The target is phosphoglycerate mutase from Aeromicrobium, an enzyme whose family is known for interconverting 3-phosphoglycerate and 2-phosphoglycerate. The binding site is a largely nonpolar helical surface, bordered by loops and charged side chains.

Target sequence: MILWVRHGQSTWNVLDRLQGHELSPPLTDLGREQAQHAAETLAGRGVVRLLSSPATRALETAQIIGAHLGLEVEVEPMLLEKGLDESYPDVLTRVQHVLDRRDPDHTVAVSHGDTIGLAVGLLSGRRPEPAANGSVTSVDPSTREISVELPPR

Starting minibinder, 72 residues: SDEEIVAYIEAALAKNPSDEELEAMADVLGELGDADFEAGDKSSPRIALRERLLDLWLKVMSEQRQRKEQQQ

Here is the predicted structure of the unmutated complex.
């Protein structure tokens, strides 16, 4: 089972700007708080692998989680957000490769709104509500039920 | 029409298709998704069809993954 984390709030989330493949927007102070809350939510769940999109907002989120859990961040470029010129079939192809990686149970994947939505859709058969910044989403492999844990803010 | 293809696959998915039928459905839906992206149609009826197409494609692929997992 993968534990999907949407990166904390970025400076472009505050501006309501589409980020796509853009790598540079960093976390806000709230985004760092959201990442710390996500780390607390993940503690004690047997997480032994931490994957991240290469975008700064995802890496900063993953680094906060990794520091809390004692894990190094492994960069997985296929976790990047849907690009503005990237089709849904292209995103689904790379998401399927992530799901086919044979990672340990309770692997954390820090990613983005559209990418998480498609991954959860593939695992459950239905798209979830859009993931909030700092949320933790999982799909029960036996029931296919979606669980979402939201940050306080 | 693309709408008729989507409706046909929706109905076929409900009838417990074979693994081979699911693969053919996924292939057709992928081709429709690529053609839809290349066309770039922004009209409201096409947007609604695109969302329906995406949801259907996710159901088909999810079923394929589920069957593969049950075979292990």
């Amino acid at each position: 089972m993968i534990l999907w984390v949407r990166h904390g709030q970025s400076t472009w989330n505050v501006l309501d700007r589409l980020q796509g493949h853009e790598l540079s927007p960093p976390l806000t102070d709230l985004g760092r708080e959201q990442a710390q809350h996500a780390a607390e939510t993940l503690a004690g769940r047997g997480v032994v692998r931490l994957l991240s999109s290469p975008a700064t907002r995802a890496l900063e989120t993953a680094q906060i989680i990794g520091a809390h859990l004692g894990l190094e961040v492994e960069v997985e470029p296929m976790l990047l957000e849907k690009g503005l010129d990237e089709s849904y079939p292209d995103v689904l192809t790379r998401v399927q490769h992530v799901l086919d990686r044979r990672d340990p149970d309770h692997t954390v994947a820090v990613s983005h709104g559209d990418t998480i939505g498609l991954a959860v859709g593939l695992l459950s058969g239905r798209r979830p509500e859009p993931a909030a910044n700092g949320s933790v989403t999982s799909v029960d492999p036996s029931t296919r039920e979606i669980s979402v844990e939201l940050p306080p803010r | 029409s693309d709408e008729e293809i989507v409706a046909y696959i929706e109905a076929a998915l409900a009838k417990n298709p074979s693994d081979e039928e699911l693969e053919a459905m996924a292939d057709v839906l992928g081709e429709l998704g690529d053609a839809d992206f290349e066309a770039g149609d922004k009209s409201s009826p096409r947007i609604a069809l695109r969302e329906r197409l995406l949801d259907l494609w996710l159901k088909v692929m999810s079923e394929q993954r589920q069957r593969k997992e049950q075979q292990q």

The binder lays its third helix across target Tyr88, Leu92, Leu118 and Leu122, forming salt bridges to target Asp100, Arg127 and Arg144. Its second helix meets the target loop around Ser87. All structures and outcomes here come from computational predictions of the complex, not from measurements. Each variant is built on the best design so far, called the incumbent, and every swap is in the binder.

## Variant 1: positions 51 and 54

Swapping Glu51 to Trp and Leu54 to Lys is predicted to destabilize the complex. Trp51 rests against target Arg127 but cannot replace the glutamate's salt bridge. One turn along the third helix, Leu54 fits against target Tyr88, Leu118 and Arg127, whereas lysine only grazes Tyr88. Either the lost charge pair or the lost packing could be responsible, and the starting design remains the incumbent.

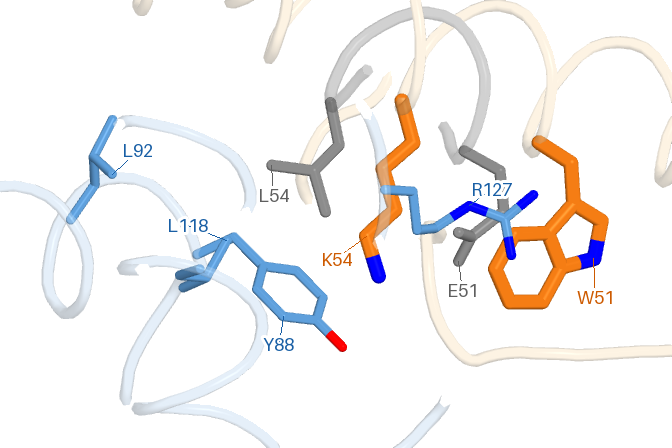
Glu51 to Trp and Leu54 to Lys, with old side chains in gray, new ones in orange, and target Tyr88, Leu92, Leu118 and Arg127 in blue. In every panel, a dashed line is a polar contact in that particular model; some don't hold up in repeat predictions, and the text doesn't count them.

## Variant 2: positions 13 and 51

Leu13 to Phe with Glu51 to Asp leaves predicted stability about the same. Position 13, in the first helix, has no lasting contact with the target in either form. Asp51 preserves the bridge to target Arg127, suggesting that a shorter acid is sufficient. Neither swap is kept.

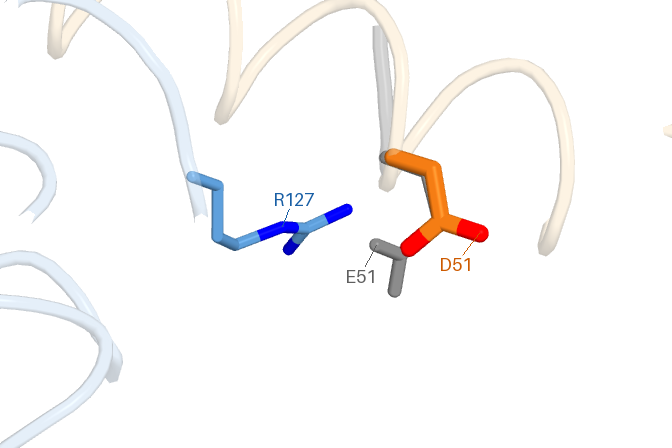
Glu51 to Asp beside target Arg127.

## Variant 3: position 37

Phe37 to Glu, in the second helix, is predicted to destabilize the complex. The phenyl ring lies along target Asp85, Glu86 and Ser87, while the glutamate touches only Ser87. In this setting the swap appears to give up packing and bring an unpaired negative charge to an acidic loop. The incumbent stands.

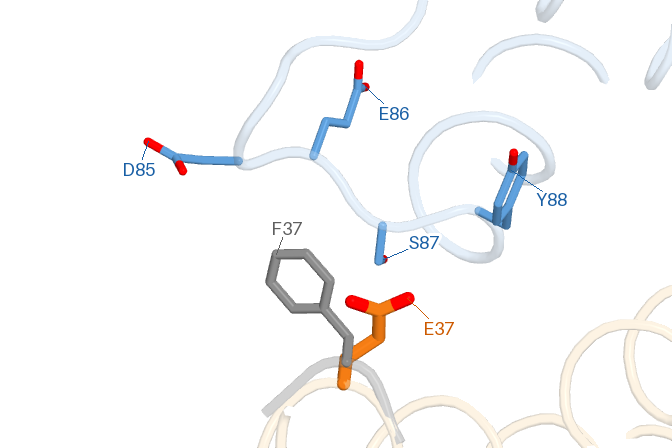
Phe37 to Glu with target Asp85, Glu86, Ser87 and Tyr88.

## Variant 4: positions 59 and 62

The predicted complex is less stable after swapping Lys59 to Leu and Ser62 to Met. Both new side chains, on the third helix, lean on target Gly125, which Lys59 hardly reaches. However, Ser62's hydrogen bonds to the backbone of target Leu122 and Gly125 disappear. The added packing may not repay that loss, and the pair is discarded.

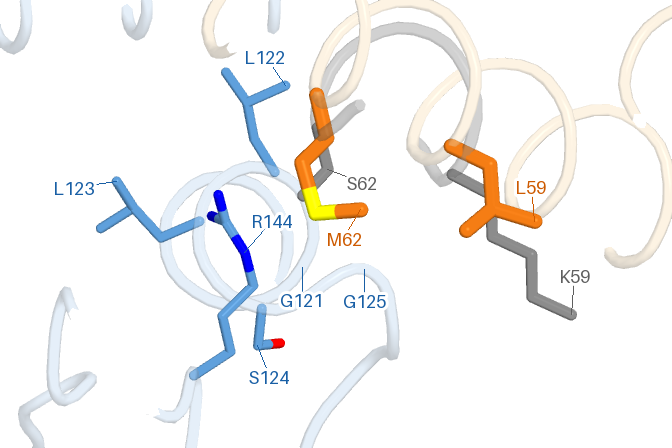
Lys59 to Leu and Ser62 to Met near target Gly121 through Gly125 and Arg144.

## Variant 5: positions 37 and 57

Together, Phe37 to Glu and Trp57 to Leu are predicted to stabilize the complex. Glu37 now forms a salt bridge with target Lys82 while keeping contact with Asp85, Glu86 and Ser87. On the third helix, Leu57 covers target Pro89 and Leu92, as the tryptophan does. Elsewhere, binder Arg65 gains a hydrogen bond to target Gln96, and binder Asp34 loses contact with target Pro89.

Only Leu57 distinguishes this design from variant 3, so the smaller residue helps when Glu37 is present, perhaps by letting the binder settle where the acid can find a partner. Both swaps enter the incumbent.

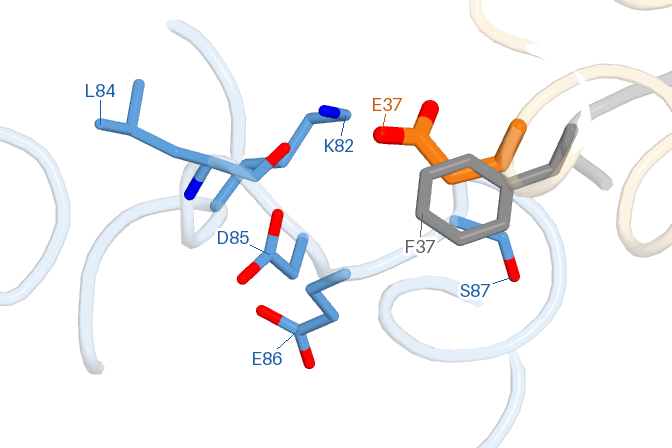
Phe37 to Glu with target Lys82, Asp85, Glu86 and Ser87.

## Variant 6: position 34

Asp34 to Glu makes no appreciable difference to predicted stability. This second-helix position loses its hydrogen bond to target Ser87 and still holds a negative charge near target Asp90. Binder Glu37 meanwhile trades contacts with target Asp85 and Glu86 for contacts with Tyr88. Gains and losses seem to cancel, and Asp34 stays.

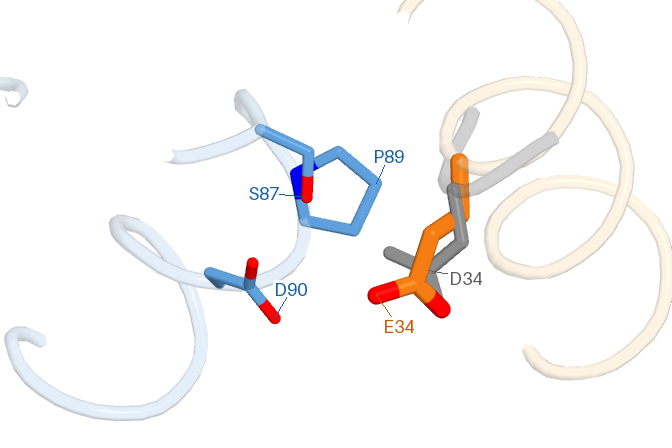
Asp34 to Glu near target Ser87, Pro89 and Asp90.

## Variant 7: positions 54 and 65

Combining Leu54 to Lys with Arg65 to Glu is predicted to destabilize the complex severely. The binder can no longer be placed reliably, so only the old contacts offer clues. Leu54 occupies a largely nonpolar spot beside target Arg127. Arg65 lies against target Leu99 and Leu122, hydrogen bonds to Gln96 and pairs with Asp100. Each swap would put like charges together, a plausible cause of the disruption, and both are dropped.

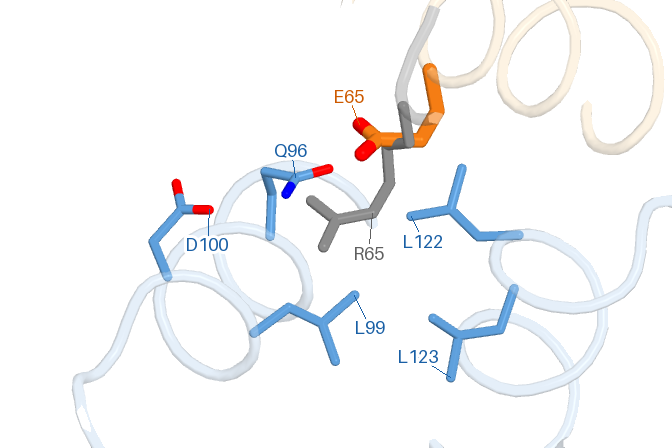
Arg65 to Glu with target Gln96, Leu99, Asp100 and Leu122.

## Variant 8: position 69

With Glu69 to Gln, the complex is predicted to be about as stable as before. The salt bridge to target Arg144 vanishes, and glutamine finds no regular partner. This bridge near the end of the third helix probably contributes little, as is common where water competes for the charges. The incumbent is unchanged.

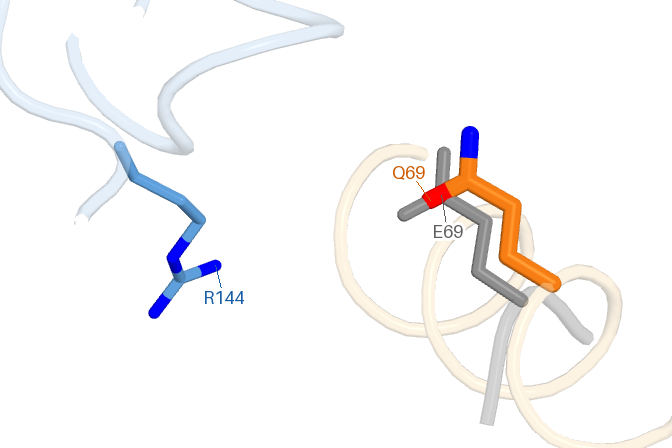
Glu69 to Gln beside target Arg144.

## Variant 9: positions 54 and 61

Leu54 to Met and Met61 to Ala jointly destabilize the predicted complex. Met54 still meets target Tyr88 and Arg127 but misses Leu118. Met61 spans target Leu92, Gln96 and Leu122, whereas alanine merely brushes the leucines. Binder Leu57 and Leu58 also lose their hold on target Leu92, suggesting that the nonpolar center loosens as a whole. Neither swap goes forward.

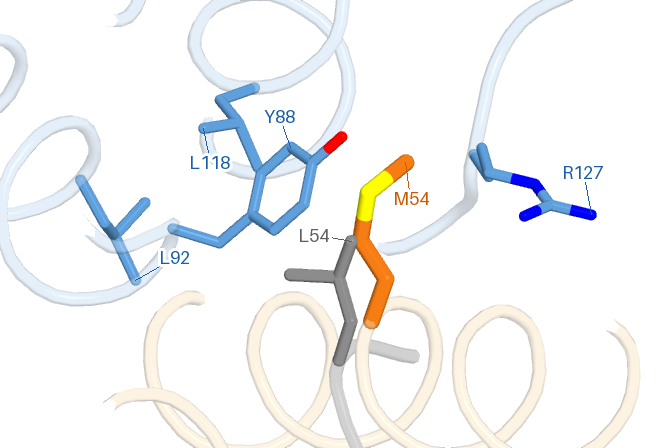
Leu54 to Met among target Tyr88, Leu92, Leu118 and Arg127.

## Variant 10: position 58

Leu58 to Ile is predicted to stabilize the complex. In the middle of the interface, isoleucine retains contact with target Leu92, Gly121 and Arg127 but gives up Leu118 and Leu122. The contacts alone do not explain the gain. Branching closer to the backbone may suit the surface over Gly121, which has no side chain to hold the helices apart. Ile58 joins the incumbent.

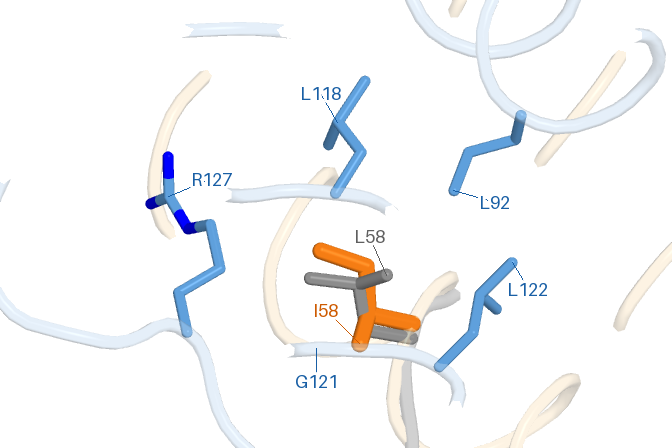
Leu58 to Ile with target Leu92, Leu118, Gly121, Leu122 and Arg127.

## Variant 11: positions 54 and 59

Predicted stability falls when Leu54 to Tyr is paired with Lys59 to Ser. Tyrosine keeps contact with target Tyr88 but loses Leu118 and Arg127, while serine, like lysine, only skims target Gly125. A poorly fitting ring at 54 is the likelier explanation, though the swaps are not tested separately. The incumbent holds.

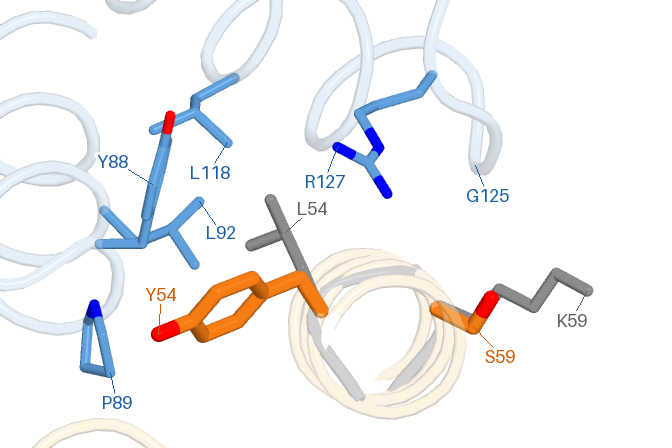
Leu54 to Tyr and Lys59 to Ser with target Tyr88, Leu118, Gly125 and Arg127.

## Variant 12: positions 34 and 62

Swapping Asp34 to Lys and Ser62 to Phe is predicted to stabilize the complex. Lys34 exchanges a hydrogen bond to target Ser87 for packing and removes the negative charge near target Asp90. Phe62 gives up serine's hydrogen bonds to the target backbone but spreads across target Leu123, Ser124, Gly125 and Arg144, a broader surface than methionine reaches in variant 4. Binder Glu37 also gains packing and a backbone hydrogen bond with target Tyr88. Reduced repulsion and wider coverage may both contribute, and this variant becomes the incumbent.

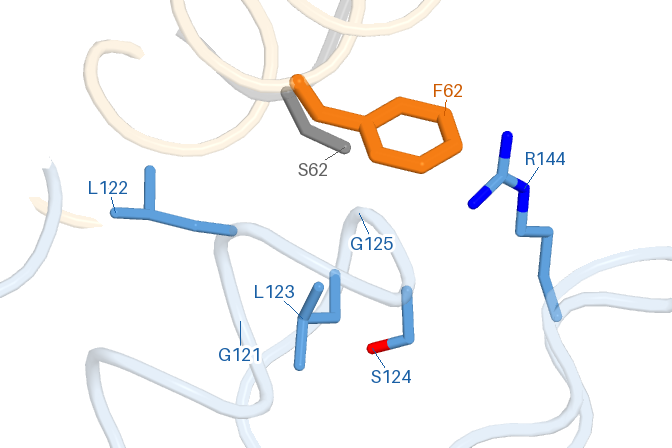
Ser62 to Phe beside target Gly121 through Gly125 and Arg144.

## Variant 13: positions 51 and 58

Glu51 to Gln with Ile58 to Thr is expected to destabilize the complex. Gln51 hydrogen bonds to target Arg127 but lacks the charge for a salt bridge. Thr58 loses target Leu92 and picks up Leu122. Threonine branches like isoleucine, yet it is smaller and brings a hydroxyl into nonpolar surroundings. Either change could carry the cost, and neither is adopted.

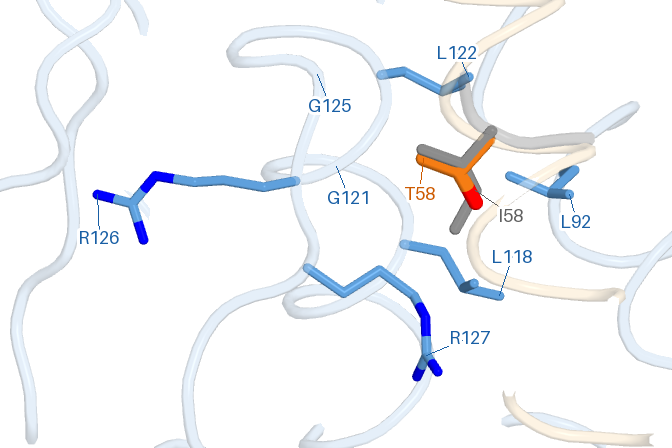
Ile58 to Thr with target Leu92, Gly121, Leu122 and Arg127.

## Variant 14: positions 13 and 61

The pairing of Leu13 to Phe and Met61 to Gln is predicted to be roughly neutral. Position 13 again makes no stable contact. Gln61 loses target Leu92 but still reaches Leu122, and binder Gln66 gains a hydrogen bond to target Arg144. A polar side chain of similar length thus seems tolerable at 61, but the incumbent is retained.

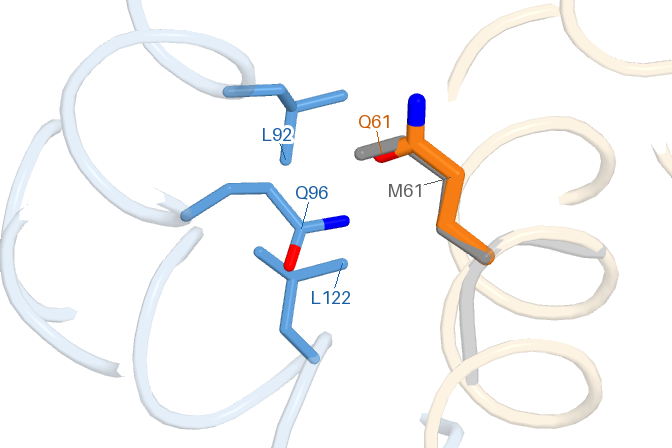
Met61 to Gln near target Leu92, Gln96 and Leu122.

## Variant 15: position 58

Ile58 to Tyr greatly destabilizes the modelled complex, leaving no trustworthy binding arrangement. Isoleucine sits among target Leu92, Gly121 and Arg127, where there is probably too little room for a rigid aromatic ring. This single swap shows how sensitive the position is, and Ile58 stays.

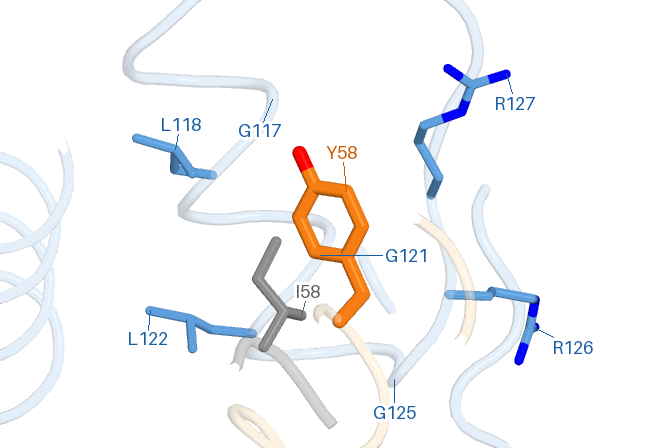
Ile58 to Tyr with target Leu118, Gly121, Leu122 and Arg127.

## Variant 16: position 59

Lys59 to Gln is predicted neither to stabilize nor to destabilize the complex appreciably. Both side chains make only glancing contact with target Gly125, consistent with a position at the margin of the interface. The swap is not kept.

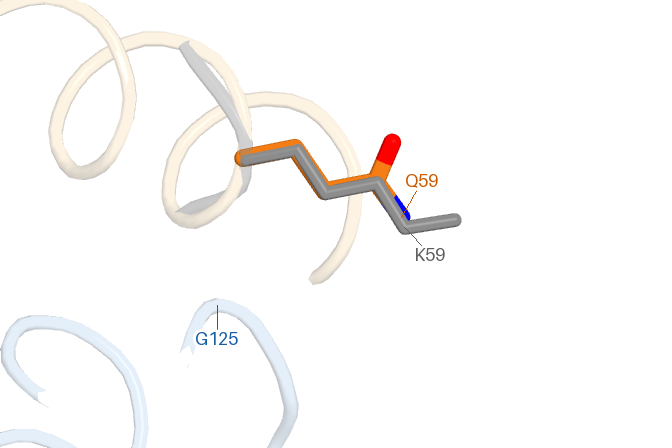
Lys59 to Gln beside target Gly125.

## The final design

The overall best is variant 12, whose complex is modelled with confidence and predicted to be far more stable than that of the starting design. It carries Asp34 to Lys, Phe37 to Glu, Trp57 to Leu, Leu58 to Ile and Ser62 to Phe.

Final sequence: SDEEIVAYIEAALAKNPSDEELEAMADVLGELGKADEEAGDKSSPRIALRERLLDLLIKVMFEQRQRKEQQQ

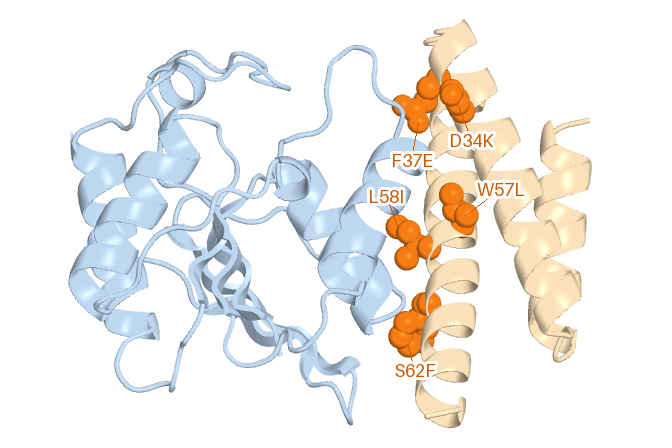
The final complex, with the target in pale blue, the binder in pale orange and side chains that differ from the start as orange spheres.

## What the target wants

The predictions favor a binder helix with medium-sized aliphatic side chains at its center: Leu54 against target Tyr88 and Leu118, Leu57 against target Pro89 and Leu92, and Ile58 over target Gly121. They strongly disfavor tyrosine at 58. Variants with threonine at 58, alanine at 61, or lysine, methionine or tyrosine at 54 also fare worse, although each includes a second swap. Position 61 appears to need enough length to reach target Leu122, and aromatic bulk finds room at 62, over target Leu123 through Gly125.

Around this center, the predictions favor complementary charges. The best design offers acids at 51 and the unvaried position 55 to target Arg127, presents Arg65 to target Asp100, and avoids an acid at 34 near target Asp90. Binder Glu37 pairs with target Lys82 when accompanied by Leu57, but is unfavorable alongside Trp57. Binder positions 13, 59 and 69 appear more forgiving, while the nonpolar center and the charge pairs beside it are the features to preserve.